How does a small protein grip a surface where greasy side chains lie among polar groups that need partners when water leaves? That is the problem posed by this site, a patch of strands and loops on a DUF6916 domain-containing protein from Methylococcaceae.

The target: MTTTLDFFTPHLDTVFTAVLDGDLLFPLTLFEAGALPSHPYPGQVRAPFQLRFRGENTIFLHQRIHRLRHEALGELEIFLVPIGEEAGRFIYQAVYN

The starting 70-residue minibinder: MIKGIVYVDKIFAVFYKSNEGVNFSVEYDRETDYLEPYPHAGQYGELSQEDINEIKAYVEKYYKEEVLNR

Predicted starting complex, target first:
């Protein structure tokens, strides 16, 4: 099963809860999901896309694979990269190539 | 150009725009001198030595002024 952009787009503006050390639960909101520019090549398994999540600036998530829970999607492991801060929230990006 | 800096769990996260205009998230451990850059989605490029020197100099100033002096 290849994860594609359409797996995530129905869930824009919903919460993906990060499960942190000590089973601390921290809400992230998926607020952006979109295609990335691509040129088809041999071995390409999907059109590339990116996701953006935001979370309150009370906790900063370093770049790594994070375990997220979603009411509809179950548990996911997503590599999140912090890319900045806006309006008291850190912004995280995931890329699927 | 430094766009932001966060220091958590003894690791710096630096938001940086390179001399070539590429946006990076840079993880830097000053104690081990380990630096791992990650370009933001849709952008390609590498940090030059000049970019790396700027990041490290900023981190050292920040550490002395904001971490050690608190």
């Amino acid at each position: 099963m290849t994860t594609t952009l359409d797996f995530f787009t129905p869930h824009l503006d919903t919460v993906f809860t990060a499960v942190l050390d000590g089973d601390l639960l921290f809400p992230l909101t998926l607020f952006e999901a979109g295609a990335l520019p691509s040129h088809p090549y041999p071995g390409q398994v999907r059109a590339p896309f990116q996701l953006r999540f935001r979370g309150e600036n009370t906790i900063f998530l370093h770049q790594r694979i994070h375990r997220l829970r979603h009411e509809a999607l179950g548990e996911l492991e997503i590599f999140l990269v912090p890319i900045g801060e806006e309006a008291g929230r850190f912004i995280y990006q995931a890329v699927y190539n | 150009m430094i766009k932001g800096i966060v220091y958590v769990d003894k690791i710096f996260a630096v938001f940086y725009k390179s001399n070539e205009g590429v946006n990076f998230s840079v993880e830097y451990d000053r104690e081990t001198d380990y630096l791992e850059p990650y370009p933001h989605a849709g952008q390609y490029g590498e940090l030059s030595q000049e970019d790396i020197n700027e990041i490290k100099a900023y981190v050292e100033k920040y550490y002395k002024e904001e971490v050690l002096n608190r």

Every structure and change in binding here is computed, not measured.

## Positions 15 and 38

Does Phe15→Leu/Tyr38→Phe make a better or a worse binder? A far worse one, by prediction. The binder's Phe15 rests against target Phe60, Pro82, Ile83 and Gly84, and its Tyr38 against target Phe79 and Val81. The candidate finds no reliable placement, and we cannot yet tell which replacement is responsible.

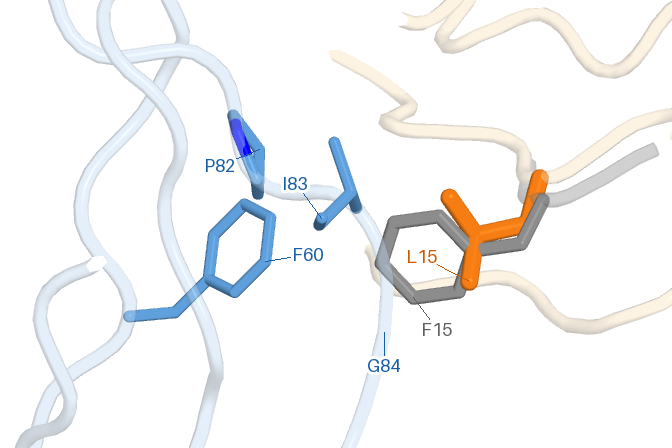
Phe15→Leu near target Phe60, Pro82, Ile83 and Gly84, with the old side chain gray, the new one orange and target residues blue. Dashes in these pictures mark polar contacts in a single prediction; only those that persist from model to model count as bonds in the text.

## Position 40

Would you rate His40→Ser positive, negative or null for affinity? Negative, the prediction says. This loop histidine leans on target Ile83, whereas serine only grazes target Gln93. It is probably too short to cover the isoleucine.

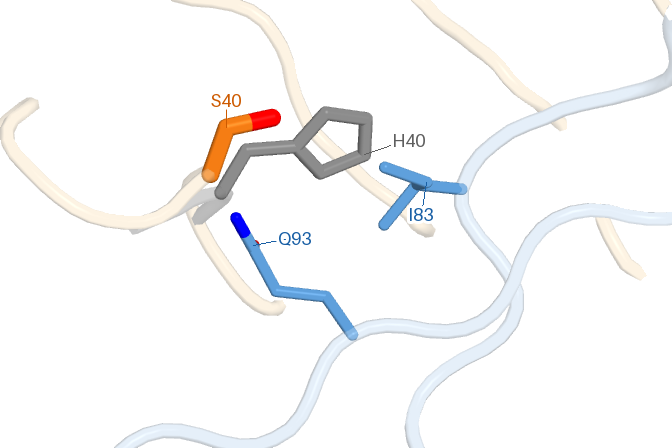
His40→Ser beside target Ile83 and Gln93.

## Positions 9 and 13

Does Asp9→Asn/Ala13→Phe outperform the best design so far? No, predicted binding falls sharply. Position 9 loses its faint touch on target His62. Phe13 keeps alanine's contact with target Phe60 and adds Pro82, but the binder's Val8 and Ile11 lose His62, and its Phe15 loses Phe60. Crowding by the new ring is plausible, though unproven in a pair.

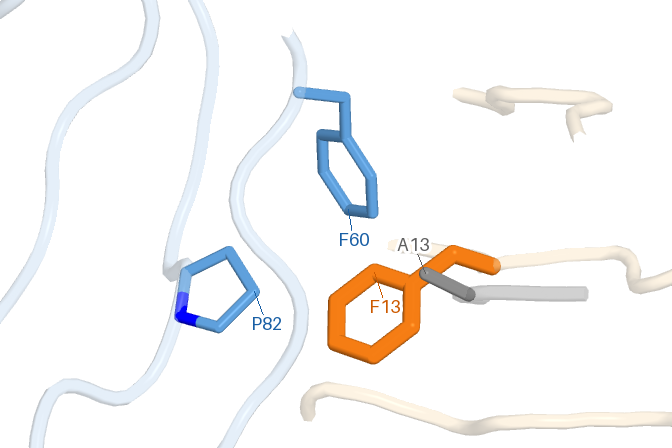
Ala13→Phe beside target Phe60 and Pro82.

## Positions 9 and 42

Is the binder better or worse with Asp9→Tyr/Gly42→Ile? Much worse, as modelled, with no dependable bound arrangement. The original loop residues merely brush target His62 and Leu36, respectively. Such light contacts do not explain the drop, though either loop may resist a bulkier residue.

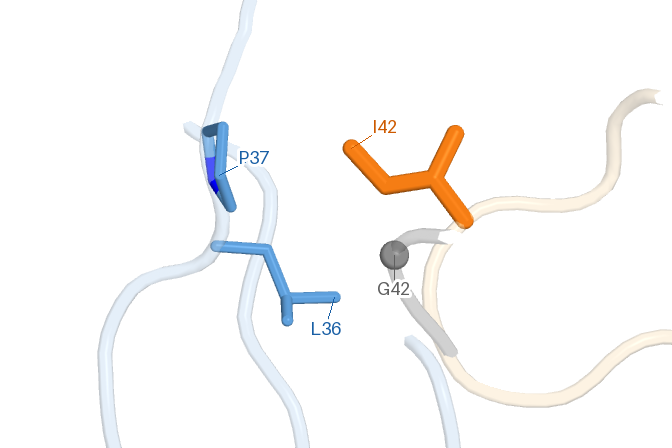
Gly42→Ile near target Leu36 and Pro37.

## Position 9

Positive, negative or null for Asp9→His? Negative for predicted affinity. Histidine makes no lasting contact where aspartate brushed target His62, although the binder's Glu27 gains a hydrogen bond to that residue. Perhaps aspartate's charge or its influence on the loop matters; the contacts leave this open.

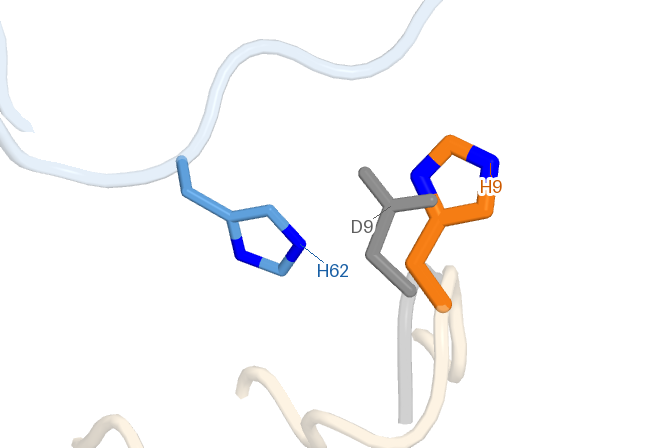
Asp9→His beside target His62.

## Positions 27 and 38

Can Glu27→Tyr/Tyr38→Leu beat the best design so far? No, it is predicted to underperform. Tyr27 gives up glutamate's contact with target Gln63, and Leu38 keeps target Val81 but loses Phe79. The binder's Asp9 gains a hydrogen bond to target His62, yet its Val8 and Ile11 lose that histidine and its Phe15 leaves target Phe60. Neither replacement can be blamed alone.

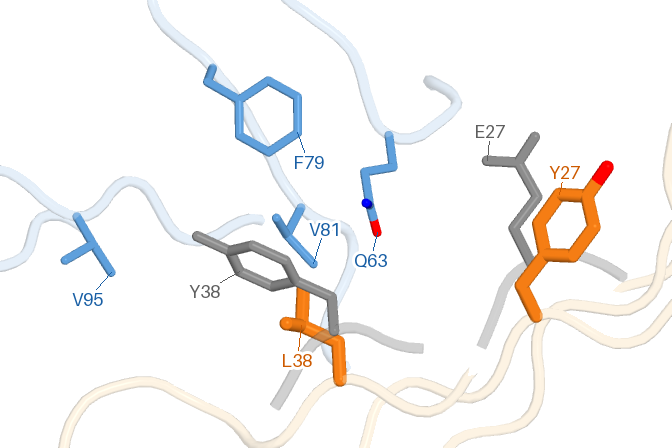
Glu27→Tyr/Tyr38→Leu among target Gln63, Phe79, Val81 and Val95.

## Position 6

Does Val6→Leu improve or weaken the binder? Neither; predicted binding stays comparable. Both side chains nestle against target Phe60 and Phe90, although the binder's Phe15 now loses Phe60. An extra carbon seems tolerable here, but we keep valine.

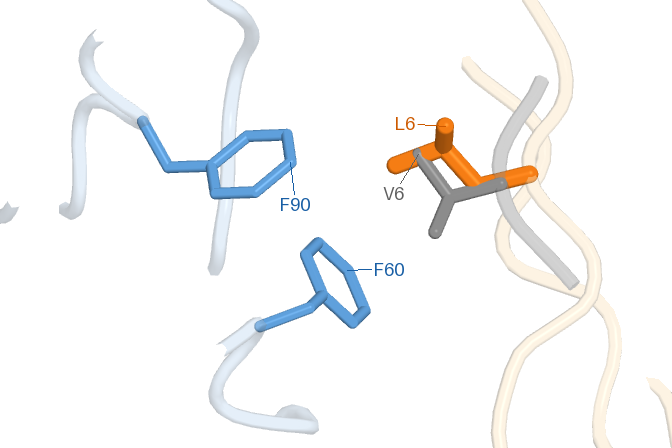
Val6→Leu against target Phe60 and Phe90.

## Positions 8 and 15

How would you rate Val8→Thr/Phe15→Met? Strongly negative for computed affinity. Thr8 retains valine's contact with target Phe60 and backbone hydrogen bond to His62, and also packs against His62. Met15 holds target Pro82, Ile83 and Gly84 but misses Phe60. New hydrogen bonds from binder Glu27 and Glu36 to target His62 and Gln63 do not compensate. Losing a rigid ring may be costly, but threonine could contribute too.

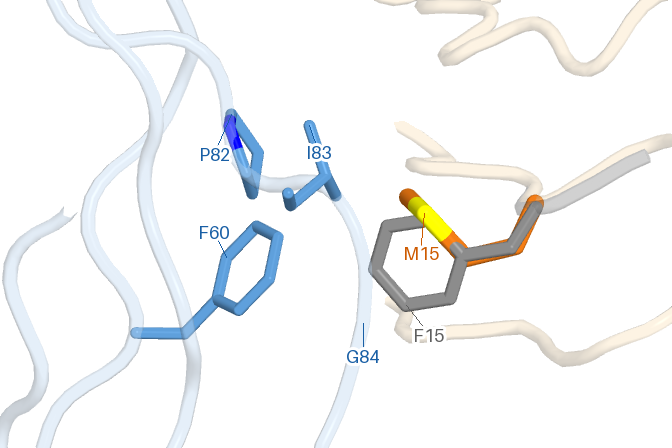
Phe15→Met beside target Phe60, Pro82, Ile83 and Gly84.

## Positions 6 and 15

Does Val6→Arg/Phe15→Gln outdo the best design so far? No, it is predicted to fall far short, with no trustworthy placement. Both original residues touch target Phe60. Putting a charge and an amide on that oily patch presumably costs them hydration with little in return.

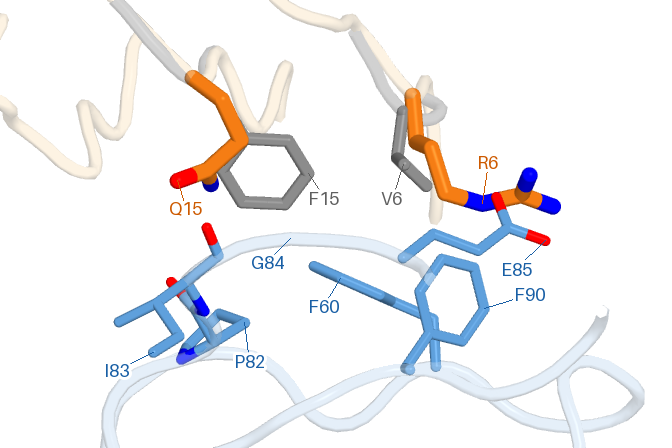
Val6→Arg/Phe15→Gln, laid onto the earlier design's pose, near target Phe60, Pro82, Ile83 and Phe90.

## Position 15

Better or worse with Phe15→Leu alone? Far worse, by prediction, and again the binder has no convincing position. This replacement is therefore enough to account for the first candidate's drop. Leucine is hydrophobic too, so spanning target Phe60 and Pro82 through Gly84 probably takes a broad, flat ring.

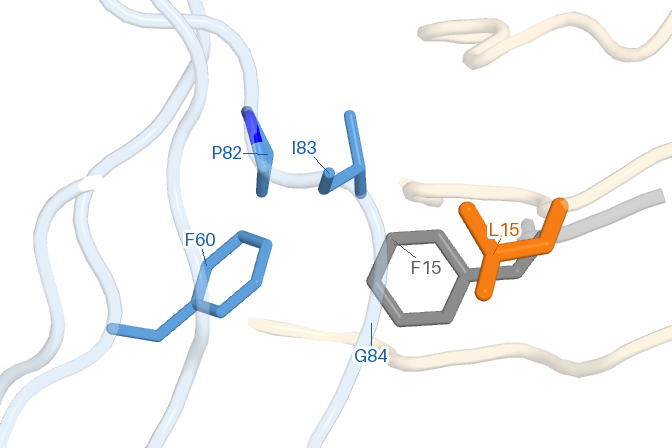
Phe15→Leu near target Phe60, Pro82, Ile83 and Gly84.

## Position 40 again

Is His40→Trp positive, negative or null? Null for predicted affinity. Tryptophan lies on target Ile83 as histidine does. Recall serine: covering Ile83 seems useful, but a larger ring adds nothing evident. Histidine stays.

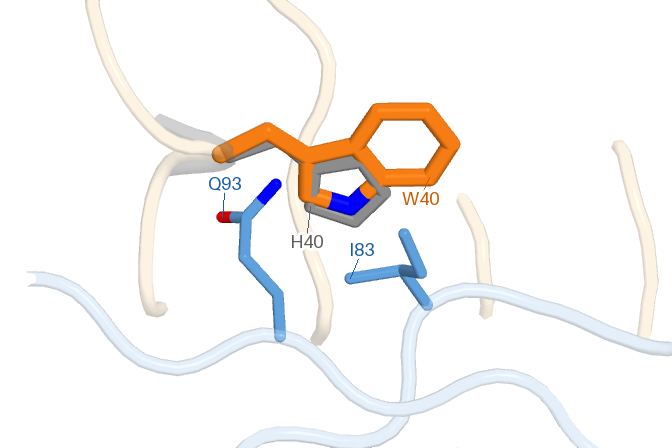
His40→Trp beside target Ile83 and Gln93.

## Position 6 again

Does Val6→Trp surpass the best design so far? No, modelled binding is much weaker. Tryptophan keeps target Phe90 but trades Phe60 for Glu85. Apparently it is too large to sit where valine and leucine do.

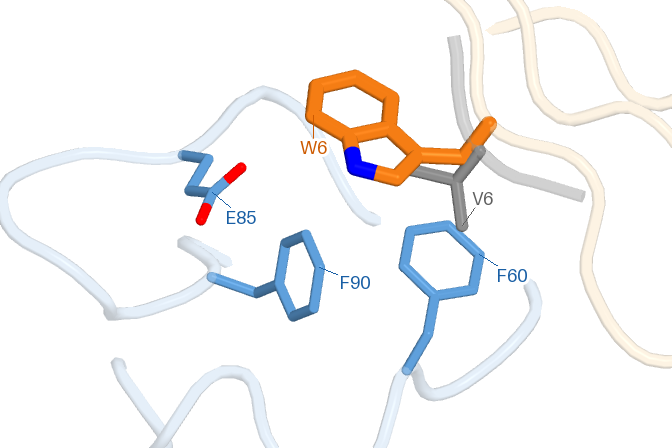
Val6→Trp among target Phe60, Glu85 and Phe90.

## Positions 6 and 36

Does Val6→Ile/Glu36→Asp give a better or a worse binder? A far worse one, as computed. Ile6 still meets target Phe60 and Phe90, while the shorter Asp36 loses a light touch on target Gln63. The binder shifts: its Asn23 and Ser25 gain contacts with target Ile83 and Pro82, but its Val8 and Ile11 lose target His62, and its Tyr38 loses target Phe79. Either replacement could drive the movement.

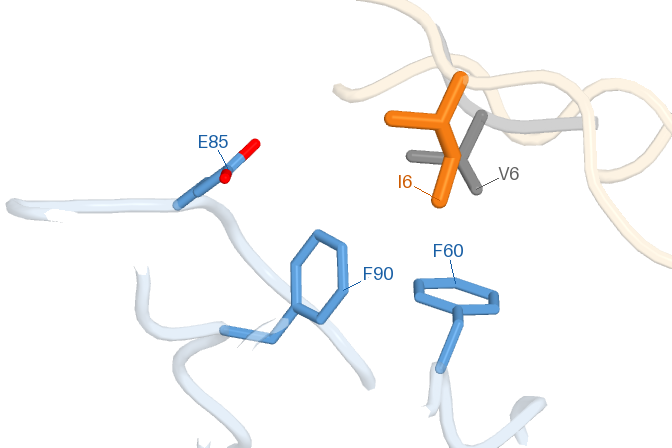
Val6→Ile near target Phe60, Glu85 and Phe90.

## Position 8

What rating does Val8→Tyr earn? Positive for predicted affinity. Tyrosine preserves the contact with target Phe60 and the backbone hydrogen bond to His62, and also reaches Ile59. The binder's Glu36 gains a backbone hydrogen bond to target Gln63. The ring likely helps by covering more of this hydrophobic loop. This candidate becomes the best design so far.

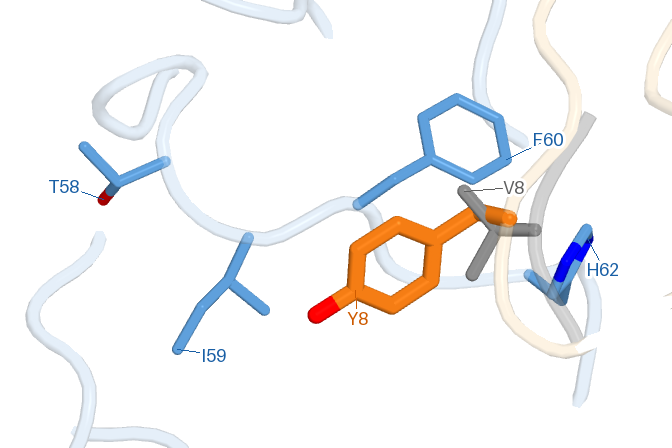
Val8→Tyr beside target Thr58, Ile59, Phe60 and His62.

## Positions 25 and 38

Does Ser25→Thr/Tyr38→Leu outperform the design carrying Tyr8? Yes, it is predicted to, and both replacements carry forward. Thr25 keeps serine's hydrogen bond to the backbone of target Pro82 and adds packing on Val81 and Pro82, plausibly through its methyl group. Leu38 keeps target Gln63 and Phe79, both touched by Tyr38 in that design, but releases Val81. The binder's Glu27 now packs against target His62 and hydrogen-bonds to it and to the Gln63 backbone. The credit belongs to the pair.

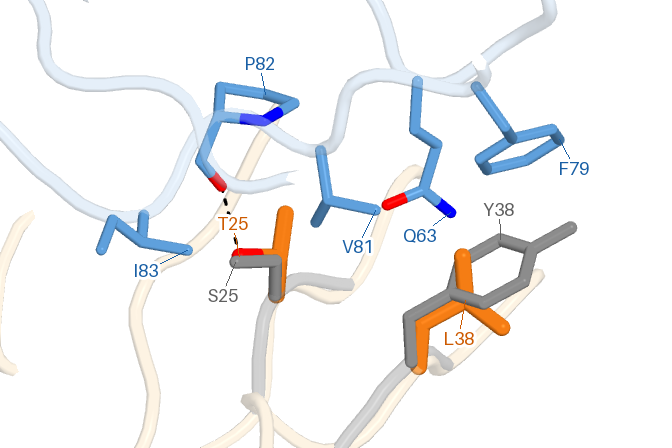
Ser25→Thr/Tyr38→Leu among target Gln63, Phe79, Val81, Pro82 and Ile83.

## Position 8 again

Is the binder better or worse after Tyr8→Gln? Worse, by prediction. Glutamine keeps tyrosine's contacts with target Phe60 and His62 and adds a hydrogen bond to the Phe60 backbone, but loses Ile59. That bond seems a poor exchange for hydrophobic cover, so tyrosine stays.

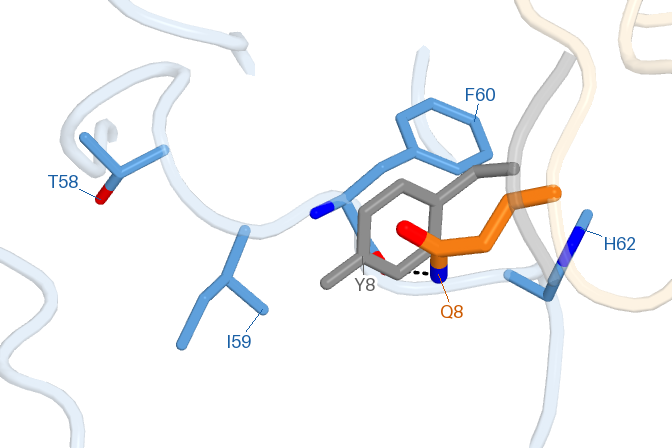
Tyr8→Gln beside target Thr58, Ile59, Phe60 and His62.

## What the target wants

The best design overall carries Val8→Tyr/Ser25→Thr/Tyr38→Leu. Its modelled interface is confident, and it is predicted to bind far better than the starting design.

Its sequence: MIKGIVYYDKIFAVFYKSNEGVNFTVEYDRETDYLEPLPHAGQYGELSQEDINEIKAYVEKYYKEEVLNR

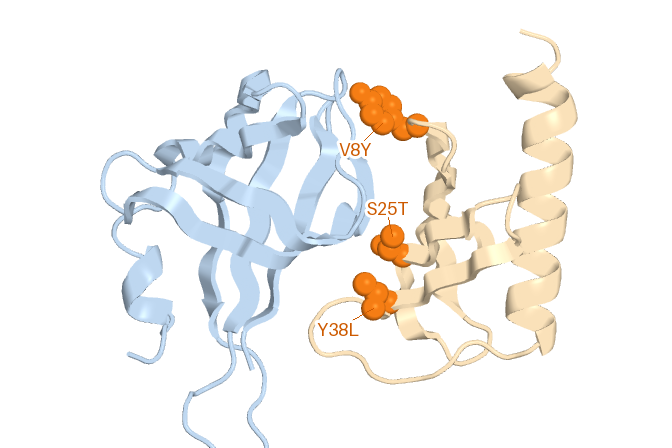
The final complex, with the target pale blue, the binder pale orange and side chains that differ from the start as orange spheres.

The predictions favor hydrophobic cover around target Phe60: phenylalanine at binder position 15, tyrosine at 8 reaching target Ile59, and valine or leucine at 6. Small Ala13 completes that patch, though it was never changed alone. They also favor Thr25 together with Leu38 over the target's Phe79 to Pro82 stretch, and a ring at binder position 40 against target Ile83.

On the polar side, the favored design keeps Asp9, sets Ile11 and Glu27 against target His62, and makes backbone hydrogen bonds from its residues 8, 36 and 41 to target His62, Gln63 and Gln93, respectively. The predictions argue against leucine at 15, tryptophan at 6, serine at 40, histidine at 9, and trading the ring at 8 for an extra hydrogen bond.